# Mutating a minibinder against a SocA-like Panacea domain

The target is an antitoxin SocA-like Panacea domain-containing protein from Alphaproteobacteria.

Target sequence: MTARIDSVCRLICELGSWKVTNLQLQKILYMSQMYYMGKSGGTPLVDARFEAWDYGPVEPSVYRKVNMFGANPIRDVFIDSRPFKDDDPRRFAIGEVCSALLPLRPGALVDITHDSKGAWAKHYVPGVRGIPIPDADILAEYYSRDAR

Starting minibinder sequence: MRRAEYERFAEEVRRRFRRASYEGKKRILREVVRILFRLLEERKRLPPGSEERREVNDFFDIMIDLYDDLLFEMGLDPFGLRR

A model of the two together, with the target as the first chain:
């Protein structure tokens, strides 16, 4: 069963002490999907439609909610979202990704998702929005990365 | 009920944007952001689940979609990154 996407976004912001930017949120959300699917044998974390944008994978519904902040930390947008329970096992996957990605500079965050053999690269067309990145390709990228 | 009013407002902003100079377009983007932050603050003051809060959320959603469209039209960096 998938988690609510806004609840995952809320948790990410909480784990980053509400100093999380849109770019950080998008990359952590995407990598959380990849990591969780890999660890769960293909079960998605969220029912999301990630798209291949110029700066990497983006979930457009989430992007639209937070784009008003530009490069600044996100605040207040997810206050009505249902919080994750403390004992929800999916918190571990999200927490691991947050720990790895939150310290990274913006360029490194973009580079992580621009793997030339990865799911984003397979679907990306410069300057075009709306091209979906299928969950199957996200999972395949997990296995490719795990084998290295 | 009020959705049509919000949509007319957004369309008027879009018309102003099309006619504006590059600097005028930037000014309009800043105006839209100011409205978005005002709506966010207003929402916080309204009871969860209330009709008034839902109406503010409707307006917010309309203005968010407008902002995204205008940013895309200008070719601006969607994340505000500096390279």
């Amino acid at each position: 069963m998938t988690a609510r996407i806004d609840s995952v976004c809320r948790l990410i912001c909480e784990l980053g002490s509400w100093k999380v930017t849109n770019l950080q949120l998008q990359k952590i959300l995407y990598m959380s999907q990849m990591y969780y699917m890999g660890k769960s044998g293909g079960t998605p974390l969220v029912d999301a439609r990630f798209e291949a944008w110029d700066y990497g994978p983006v979930e457009p519904s989430v992007y639209r909610k937070v784009n008003m902040f530009g490069a600044n930390p996100i605040r207040d947008v997810f206050i009505d979202s249902r919080p994750f329970k403390d004992d929800d096992p999916r918190r571990f996957a999200i927490g691991e990704v947050c720990s790895a990605l939150l310290p990274l500079r913006p360029g490194a965050l973009v580079d992580i998702t621009h793997d030339s053999k990865g799911a984003w690269a397979k679907h990306y067309v410069p300057g075009v929005r709306g091209i979906p990145i299928p969950d199957a390709d996200i999972l395949a990228e997990y296995y490719s990365r795990d084998a290295r | 009920m009020r959705r049509a009013e919000y949509e007319r407002f957004a369309e008027e902003v879009r018309r102003r944007f099309r006619r504006a100079s590059y600097e005028g377009k930037k000014r309009i983007l800043r105006e839209v952001v100011r409205i978005l932050f005002r709506l966010l603050e207003e929402r916080k003051r309204l009871p969860p689940g209330s009709e008034e809060r839902r109406e503010v959320n409707d307006f917010f959603d309309i203005m968010i979609d407008l902002y995204d469209d205008l940013l895309f039209e200008m070719g601006l960096d969607p994340f505000g990154l500096r390279r």

All structures and effects described here come from computer predictions of the interface, not from measurements.

## R83P

The binder's terminal loop residue, Arg83, has no lasting contact with the target. What does proline do in its place?

The mutation is computed to be favorable, and this variant becomes the reference, the design on which further mutations are made and judged. Pro83 makes no consistent contact either, so contacts do not explain the gain.

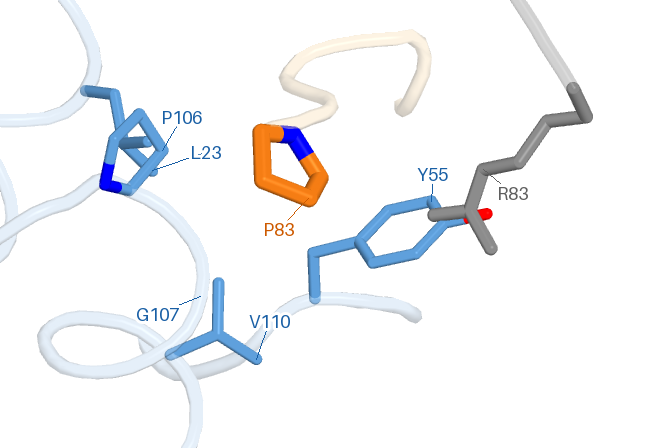
R83P with the old binder laid onto the new pose, showing the old side chain in gray, the new in orange, and target Leu23, Tyr55 and Pro106 in blue. Only one of the repeated predictions is pictured each time, with dashes for its possible hydrogen bonds; the text follows the consensus of the predictions, so the two can differ.

## Y67Q

Tyr67, in binder helix 3, only grazes target Asn67 and Met68. How does glutamine fare here?

It is predicted to weaken binding, and Tyr67 stays. The variant cannot be placed confidently on the target, so the cause is uncertain, though the ring may offer useful surface that glutamine lacks.

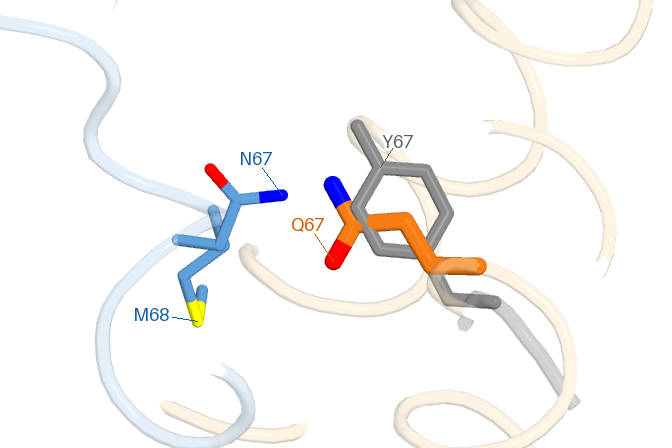
Y67Q beside target Asn67 and Met68.

## D68E

Binder Asp68, in helix 3, rests against target Arg64. What follows when glutamate lengthens the side chain while keeping its charge?

The change is predicted to be deleterious and is dropped. No reliable pose emerges, leaving only the tentative inference that the acid's reach matters as well as its charge.

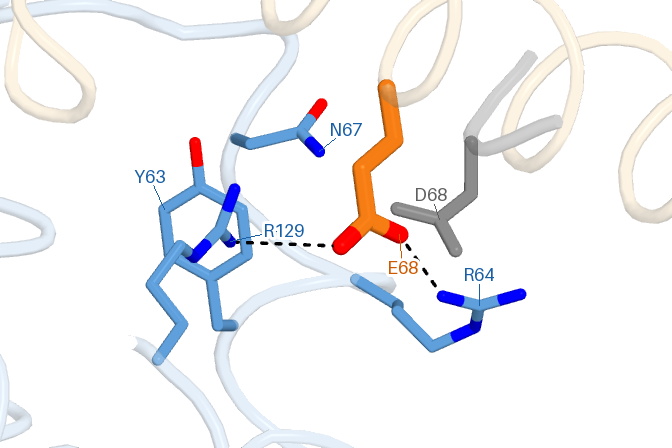
D68E with target Tyr63, Arg64, Asn67 and Arg129.

## L71P

Leu71, in binder helix 3, brushes target Asn67. What is the effect of proline at this position?

Proline is computed to be strongly unfavorable, so Leu71 remains. The binding arrangement becomes uncertain. Proline lacks the backbone hydrogen needed for helical hydrogen bonding and probably distorts a helix that carries several interface residues.

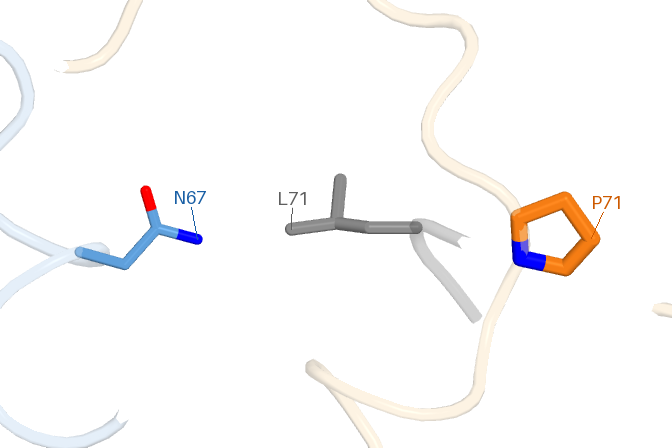
L71P next to target Asn67.

## K44M

Lys44, in binder helix 2, lies against target Asp76 and forms a salt bridge with it. How does uncharged methionine compare?

Binding is predicted to weaken, and the reference is unchanged. Met44 leans on target Ile79 instead. Losing the salt bridge probably costs more than this nonpolar contact returns, even though binder Glu41 no longer sits near the like charge of target Asp76.

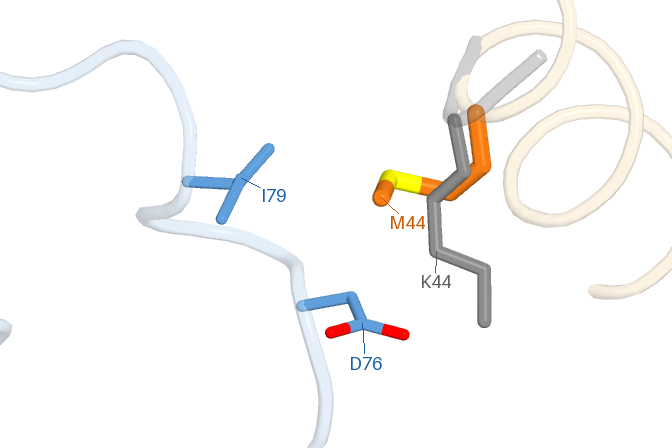
K44M with target Asp76 and Ile79.

## K44A

What if the same binder lysine, paired with target Asp76, becomes alanine?

This variant is predicted to be highly deleterious and is discarded. It has no dependable pose to inspect. Alanine offers neither lysine's charge nor methionine's long nonpolar chain, which may explain the larger penalty.

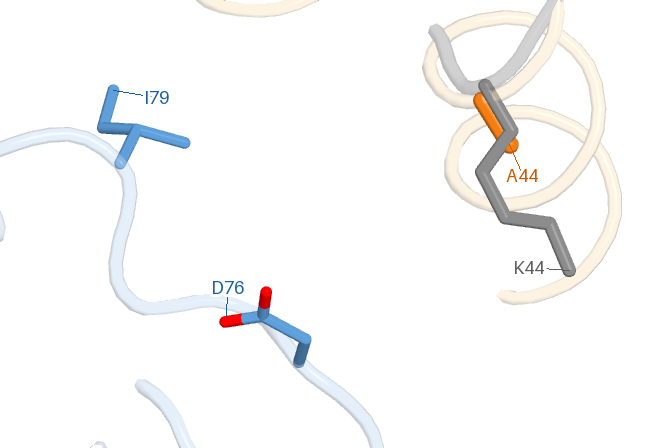
K44A with target Asp76 and Ile79.

## R43A

Arg43, in binder helix 2, hydrogen-bonds to the backbone of target Asp76 and Val77. What does trimming it to alanine do?

The mutation is predicted to strengthen binding greatly and enters the reference. Ala43 only skims target Ile79, but binder Leu40 and Arg53 now pack against that residue, and Arg53 hydrogen-bonds to its backbone. Binder Glu41 loses its like-charge approach to target Asp76, while binder Leu40 and Lys44 stop packing against target Met68 and Asp76, respectively. Removing the bulky arginine plausibly lets the helices settle around target Ile79.

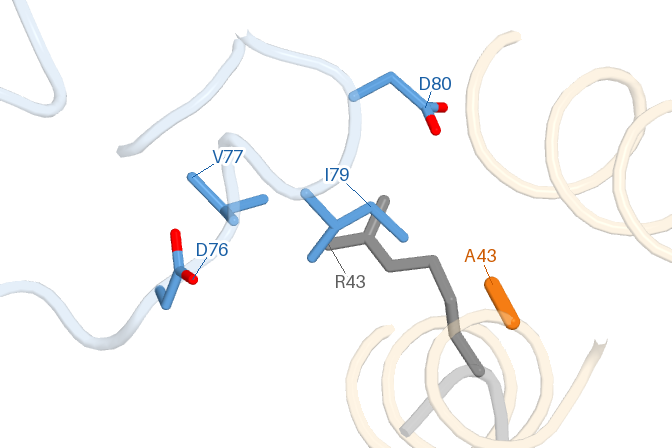
R43A with target Asp76, Val77, Ile79 and Asp80.

## P78Q, L81Y and R82Q

In the binder's terminal loop, Pro78 contacts target Gly70, Leu81 contacts target Leu23 and Tyr55, and Arg82 contacts target Trp53. What happens when they become glutamine, tyrosine and glutamine?

Together the mutations are computed to be highly favorable, and all are carried forward. Gln78 packs against target Trp53 and Asp54 and hydrogen-bonds to the latter's backbone. Tyr81 grazes target Gly70, while Gln82 rests on target Ala71 and hydrogen-bonds to its backbone and to target Asn72.

Binder Asp68 and Asp77 also gain salt bridges to target Arg129, and the Asp77 backbone bonds to target Tyr63. The loop appears to find a better polar fit, though no single mutation can be credited.

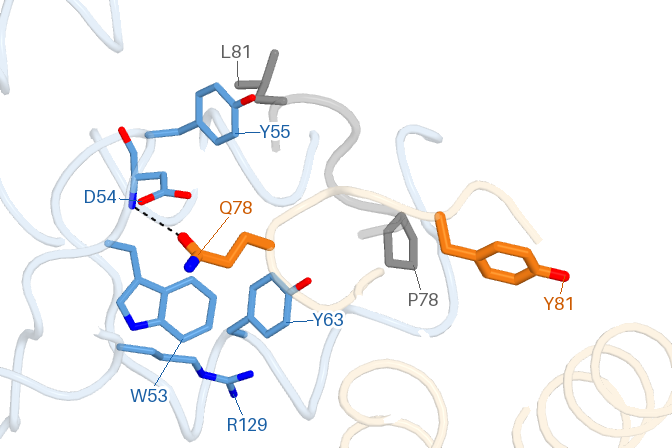
P78Q and L81Y, with the old binder laid onto the new pose, near target Trp53, Asp54, Tyr55, Tyr63 and Arg129.

## I64Q

Ile64, in binder helix 3, lies against target Arg64 and Lys65. How does polar glutamine suit these charged neighbors?

Predicted binding weakens sharply, so Ile64 is retained. Gln64 hydrogen-bonds to both target backbones and still touches Lys65, but binder Gln78, Phe79 and Gln82 lose hydrogen bonds to the target. Arginine and lysine have long hydrocarbon stems, which may suit isoleucine better, and the new bonds may pull the binder out of register.

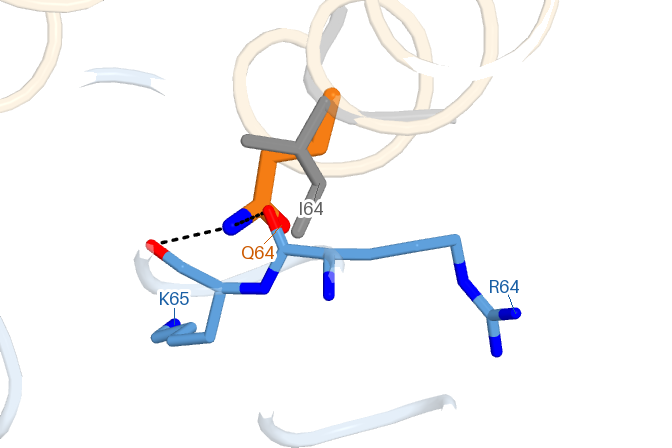
I64Q against target Arg64 and Lys65.

## F37W, L71F and D77A

Binder Phe37, in helix 2, contacts target Met68, Phe69 and Arg75, and Leu71 brushes target Asn67. Binder loop residue Asp77 forms a salt bridge with target Arg129 and bonds through its backbone to target Tyr63. How do two larger aromatics and an alanine fare?

The combination is computed to be unfavorable and is set aside. Trp37 keeps the same partners and Phe71 packs against target Asn67, but Ala77 loses steady contact. Despite some new packing elsewhere, binder Arg53 releases target Ile79, and binder Phe60 leaves target Met68. The missing salt bridge may contribute, but the mutations' effects cannot be separated.

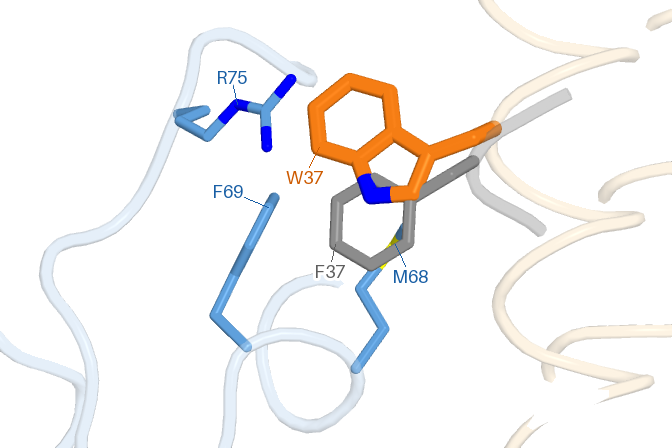
F37W with target Met68, Phe69 and Arg75.

## V33M

Val33, in binder helix 2, just reaches target Met68. What comes of a longer methionine?

The mutation is predicted to be deleterious, and valine stays. Met33 touches target Met68 just as lightly, while binder Pro83 loses contact with target Gly70. The local contacts offer no clear explanation.

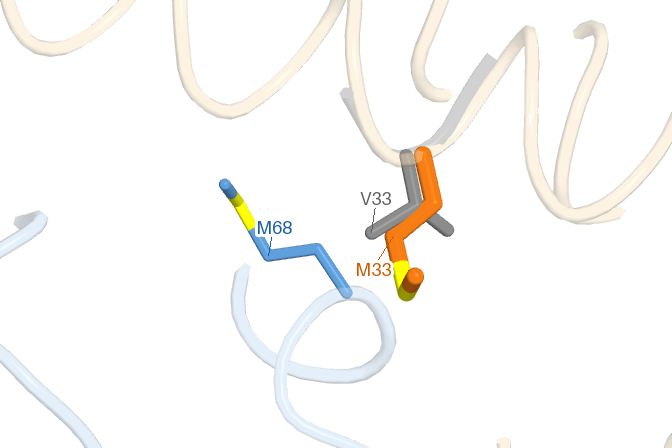
V33M near target Met68.

## L36F

Binder Leu36, in helix 2, sits against target Met68. How does phenylalanine compare?

It is predicted to weaken binding and is not kept. Phe36 still meets target Met68, but binder Phe60 leaves target Val77, and binder Asp65 loses its salt bridge to target Arg64. The larger ring may nudge helix 3 out of position.

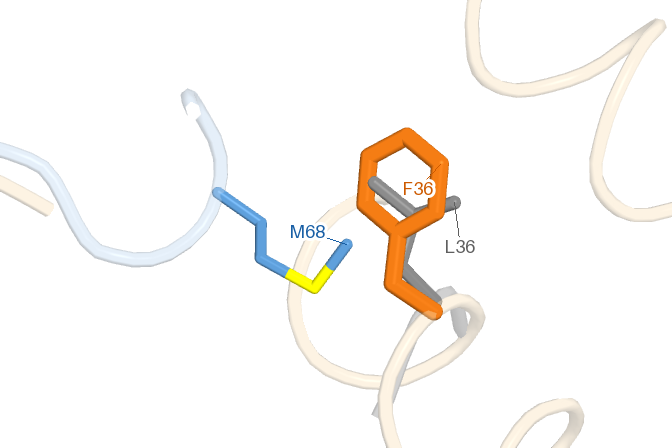
L36F against target Met68.

## K44R, F72Q and Q78N

Binder Lys44 now rests on target Ile79, and Phe72, in binder helix 3, on target Arg129. Binder Gln78 engages target Trp53 and Asp54. What do arginine, glutamine and asparagine do in these places?

The set is computed to be unfavorable, leaving the reference as it is. Arg44 hydrogen-bonds to the backbone of target Asp76, but Gln72 has no stable partner and Asn78 only skims target Tyr55, Tyr63 and Arg129. Either the lost ring or the shorter amide could be responsible, though neither is tested alone.

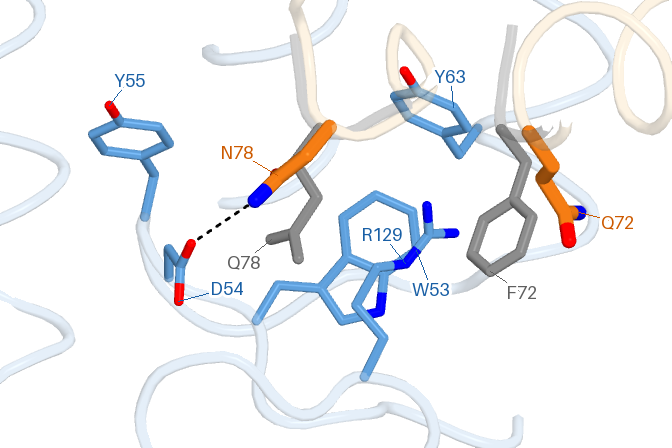
Q78N and F72Q with target Trp53, Asp54, Tyr55, Tyr63 and Arg129.

## F79H

Binder loop residue Phe79 nestles among target Asn22, Leu23, Tyr55, Val58 and Tyr63, with its backbone hydrogen-bonded to Tyr63. What happens with histidine's ring instead?

Histidine is predicted to be severely deleterious, so Phe79 stays. His79 holds no steady contact, and binder Tyr81 moves against target Leu23, Gln26 and Lys27. Binder Asp68 loses its salt bridge to target Arg129, and binder Gln78 leaves target Asp54. A smaller, polar ring probably suits this largely hydrophobic pocket poorly.

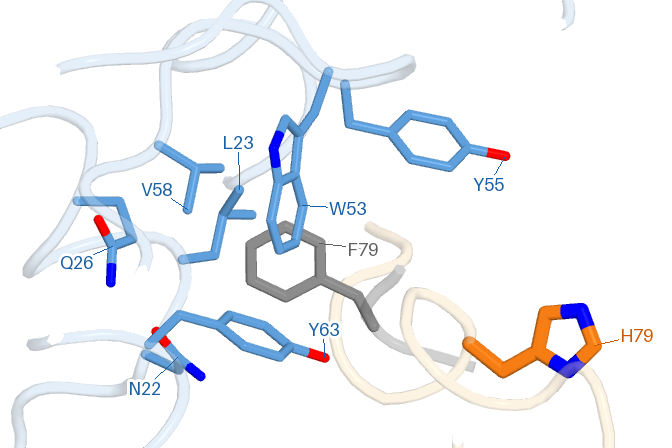
F79H with target Asn22, Leu23, Tyr55, Val58 and Tyr63.

## D68N, Q78D and P83R

Binder Asp68 touches target Arg64 and pairs with target Arg129. In the binder's loop, Gln78 engages target Trp53 and Asp54, and Pro83 now lies on target Phe69 and Gly70. What results from altering the charge at each position?

Binding is predicted to weaken, and the variant is dropped. Asn68 hydrogen-bonds to target Asn67 and the Arg64 backbone but cannot form a salt bridge. Asp78 trades the glutamine's contacts for a backbone bond to target Tyr63, and Arg83 pairs with target Asp54. The new interactions apparently fail to repay those lost, with no one mutation clearly at fault.

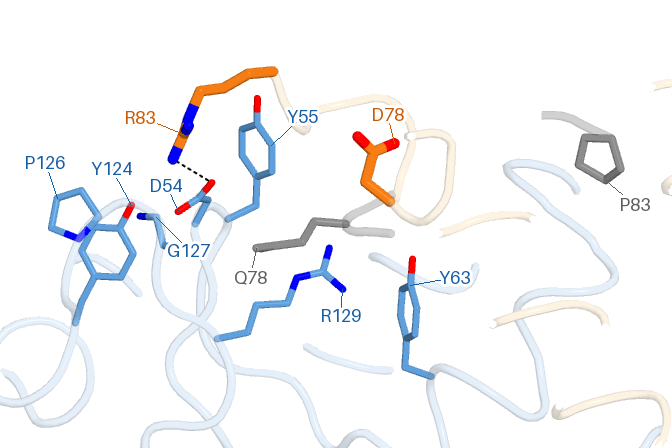
Q78D and P83R with target Asp54, Tyr55, Tyr63 and Arg129.

## F79W

How does tryptophan fare in place of binder Phe79, in the pocket lined by target Leu23, Tyr55, Val58 and Tyr63?

The swap is computed to be unfavorable, and phenylalanine remains. Trp79 keeps the pocket's packing partners and adds target Gln26, but loses the backbone bond to target Tyr63. Binder Gln78 and Tyr67 also release target Asp54 and Asn67, respectively. The bigger ring seems to fit only by displacing the surrounding loop.

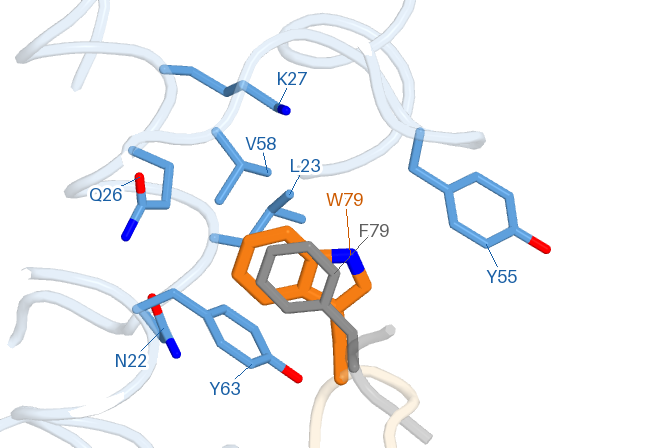
F79W with target Asn22, Leu23, Gln26, Tyr55, Val58 and Tyr63.

## F37R, N57E and Q78D

Binder Phe37 covers target Met68, Phe69 and Arg75, Asn57 in binder helix 3 hydrogen-bonds to target Asp80, and binder Gln78 contacts target Trp53 and Asp54. What if all three become charged?

The variant is predicted to weaken binding greatly and is rejected. Arg37 merely brushes target Met68, Glu57 sits near the like charge of target Asp80, and Asp78 makes only a backbone bond to target Tyr63. Binder contacts with target Val77 and Ile79 also erode. Lost packing and charge repulsion probably both contribute, in unknown shares.

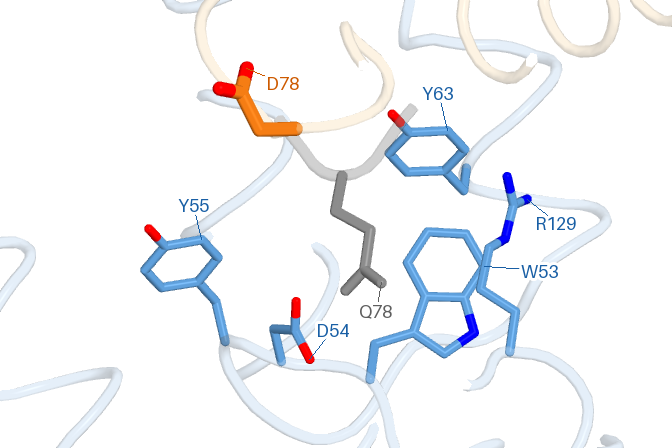
Q78D with target Trp53, Asp54, Tyr55, Tyr63 and Arg129.

## K44H

Binder Lys44 leans on target Ile79. What does histidine do here?

It is predicted to be roughly neutral, and the reference keeps lysine. His44 contacts target Ile79 and Asp76 and hydrogen-bonds to the Asp76 backbone. Binder Leu40 gains target Phe69 and binder Asp61 pairs with target Lys65, while binder Gln82 stops packing against target Ala71. With lysine's earlier salt bridge already absent, another sizable polar residue may serve equally well.

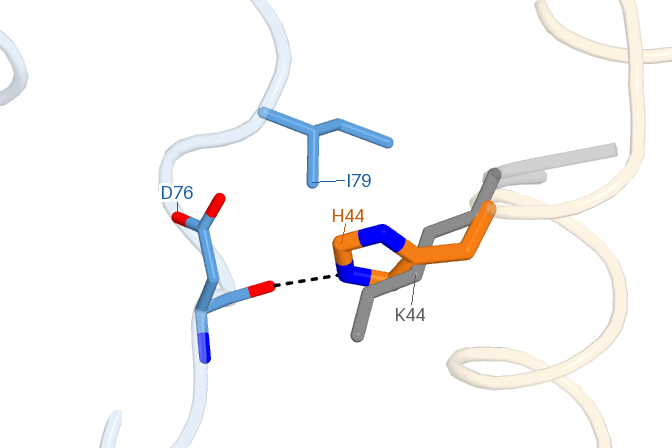
K44H with target Asp76 and Ile79.

## R53P

Arg53, in binder helix 3, packs against target Ile79, hydrogen-bonds to its backbone and forms a salt bridge with target Asp80. What is the effect of proline?

The mutation is computed to be very unfavorable, so arginine stays. Pro53 makes no lasting contact, and binder Lys44 and Asn57 lose target Ile79 and Asp80, respectively. A new salt bridge from binder Glu41 to target Arg75 apparently cannot replace these interactions, and proline may also disturb the helix.

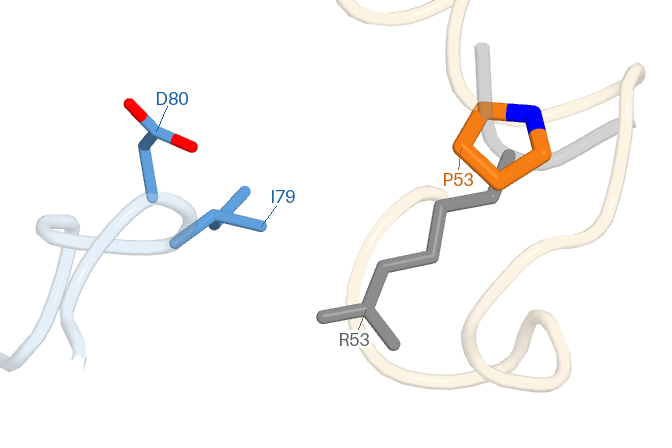
R53P with target Ile79 and Asp80.

## The design with R43A, P78Q, L81Y, R82Q and R83P

The best design overall carries these five mutations. It is predicted to bind far more strongly than the starting design, and its interface is modelled with confidence.

Final sequence: MRRAEYERFAEEVRRRFRRASYEGKKRILREVVRILFRLLEEAKRLPPGSEERREVNDFFDIMIDLYDDLLFEMGLDQFGYQP

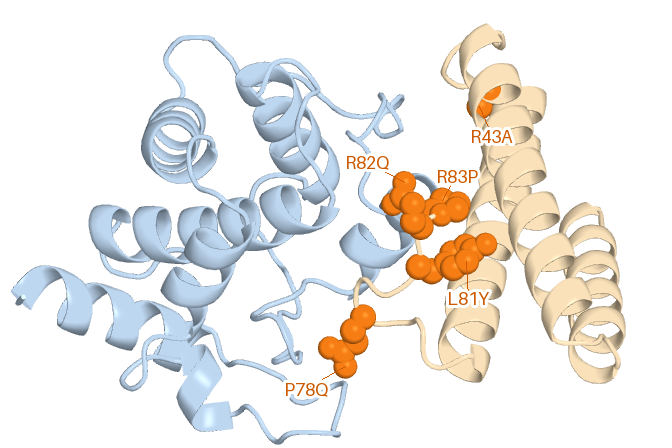
The final complex, with the target in pale blue, the binder in pale orange and side chains that differ from the start as orange spheres.

## What this target wants from a binder

The predictions favor phenylalanine at binder position 79, filling the pocket around target Leu23, Tyr55, Val58 and Tyr63. On the helices, they favor nonpolar side chains: binder Leu36, Phe37, Leu40 and Phe60 cover the patch formed by target Met68, Phe69 and Val77, and binder Ile64 lies along target Arg64 and Lys65. Tyrosine is preferred to glutamine at binder position 67.

Among polar contacts, the favored design sets binder Arg53 and Asn57 against target Asp80, binder Asp65 against target Arg64, and binder Asp68 and Asp77 against target Arg129. Glutamines at binder positions 78 and 82 reach the target backbone, although their support comes only from combined mutations. Small alanine is favored over arginine at binder position 43, while position 44 suits lysine or histidine.

The predictions argue against proline at binder positions 53 and 71, extra bulk at 33, 36 and 79, a longer acid at 68, and polar replacements at 64 and 79. A new local contact is often not worth having when established contacts elsewhere are lost with it.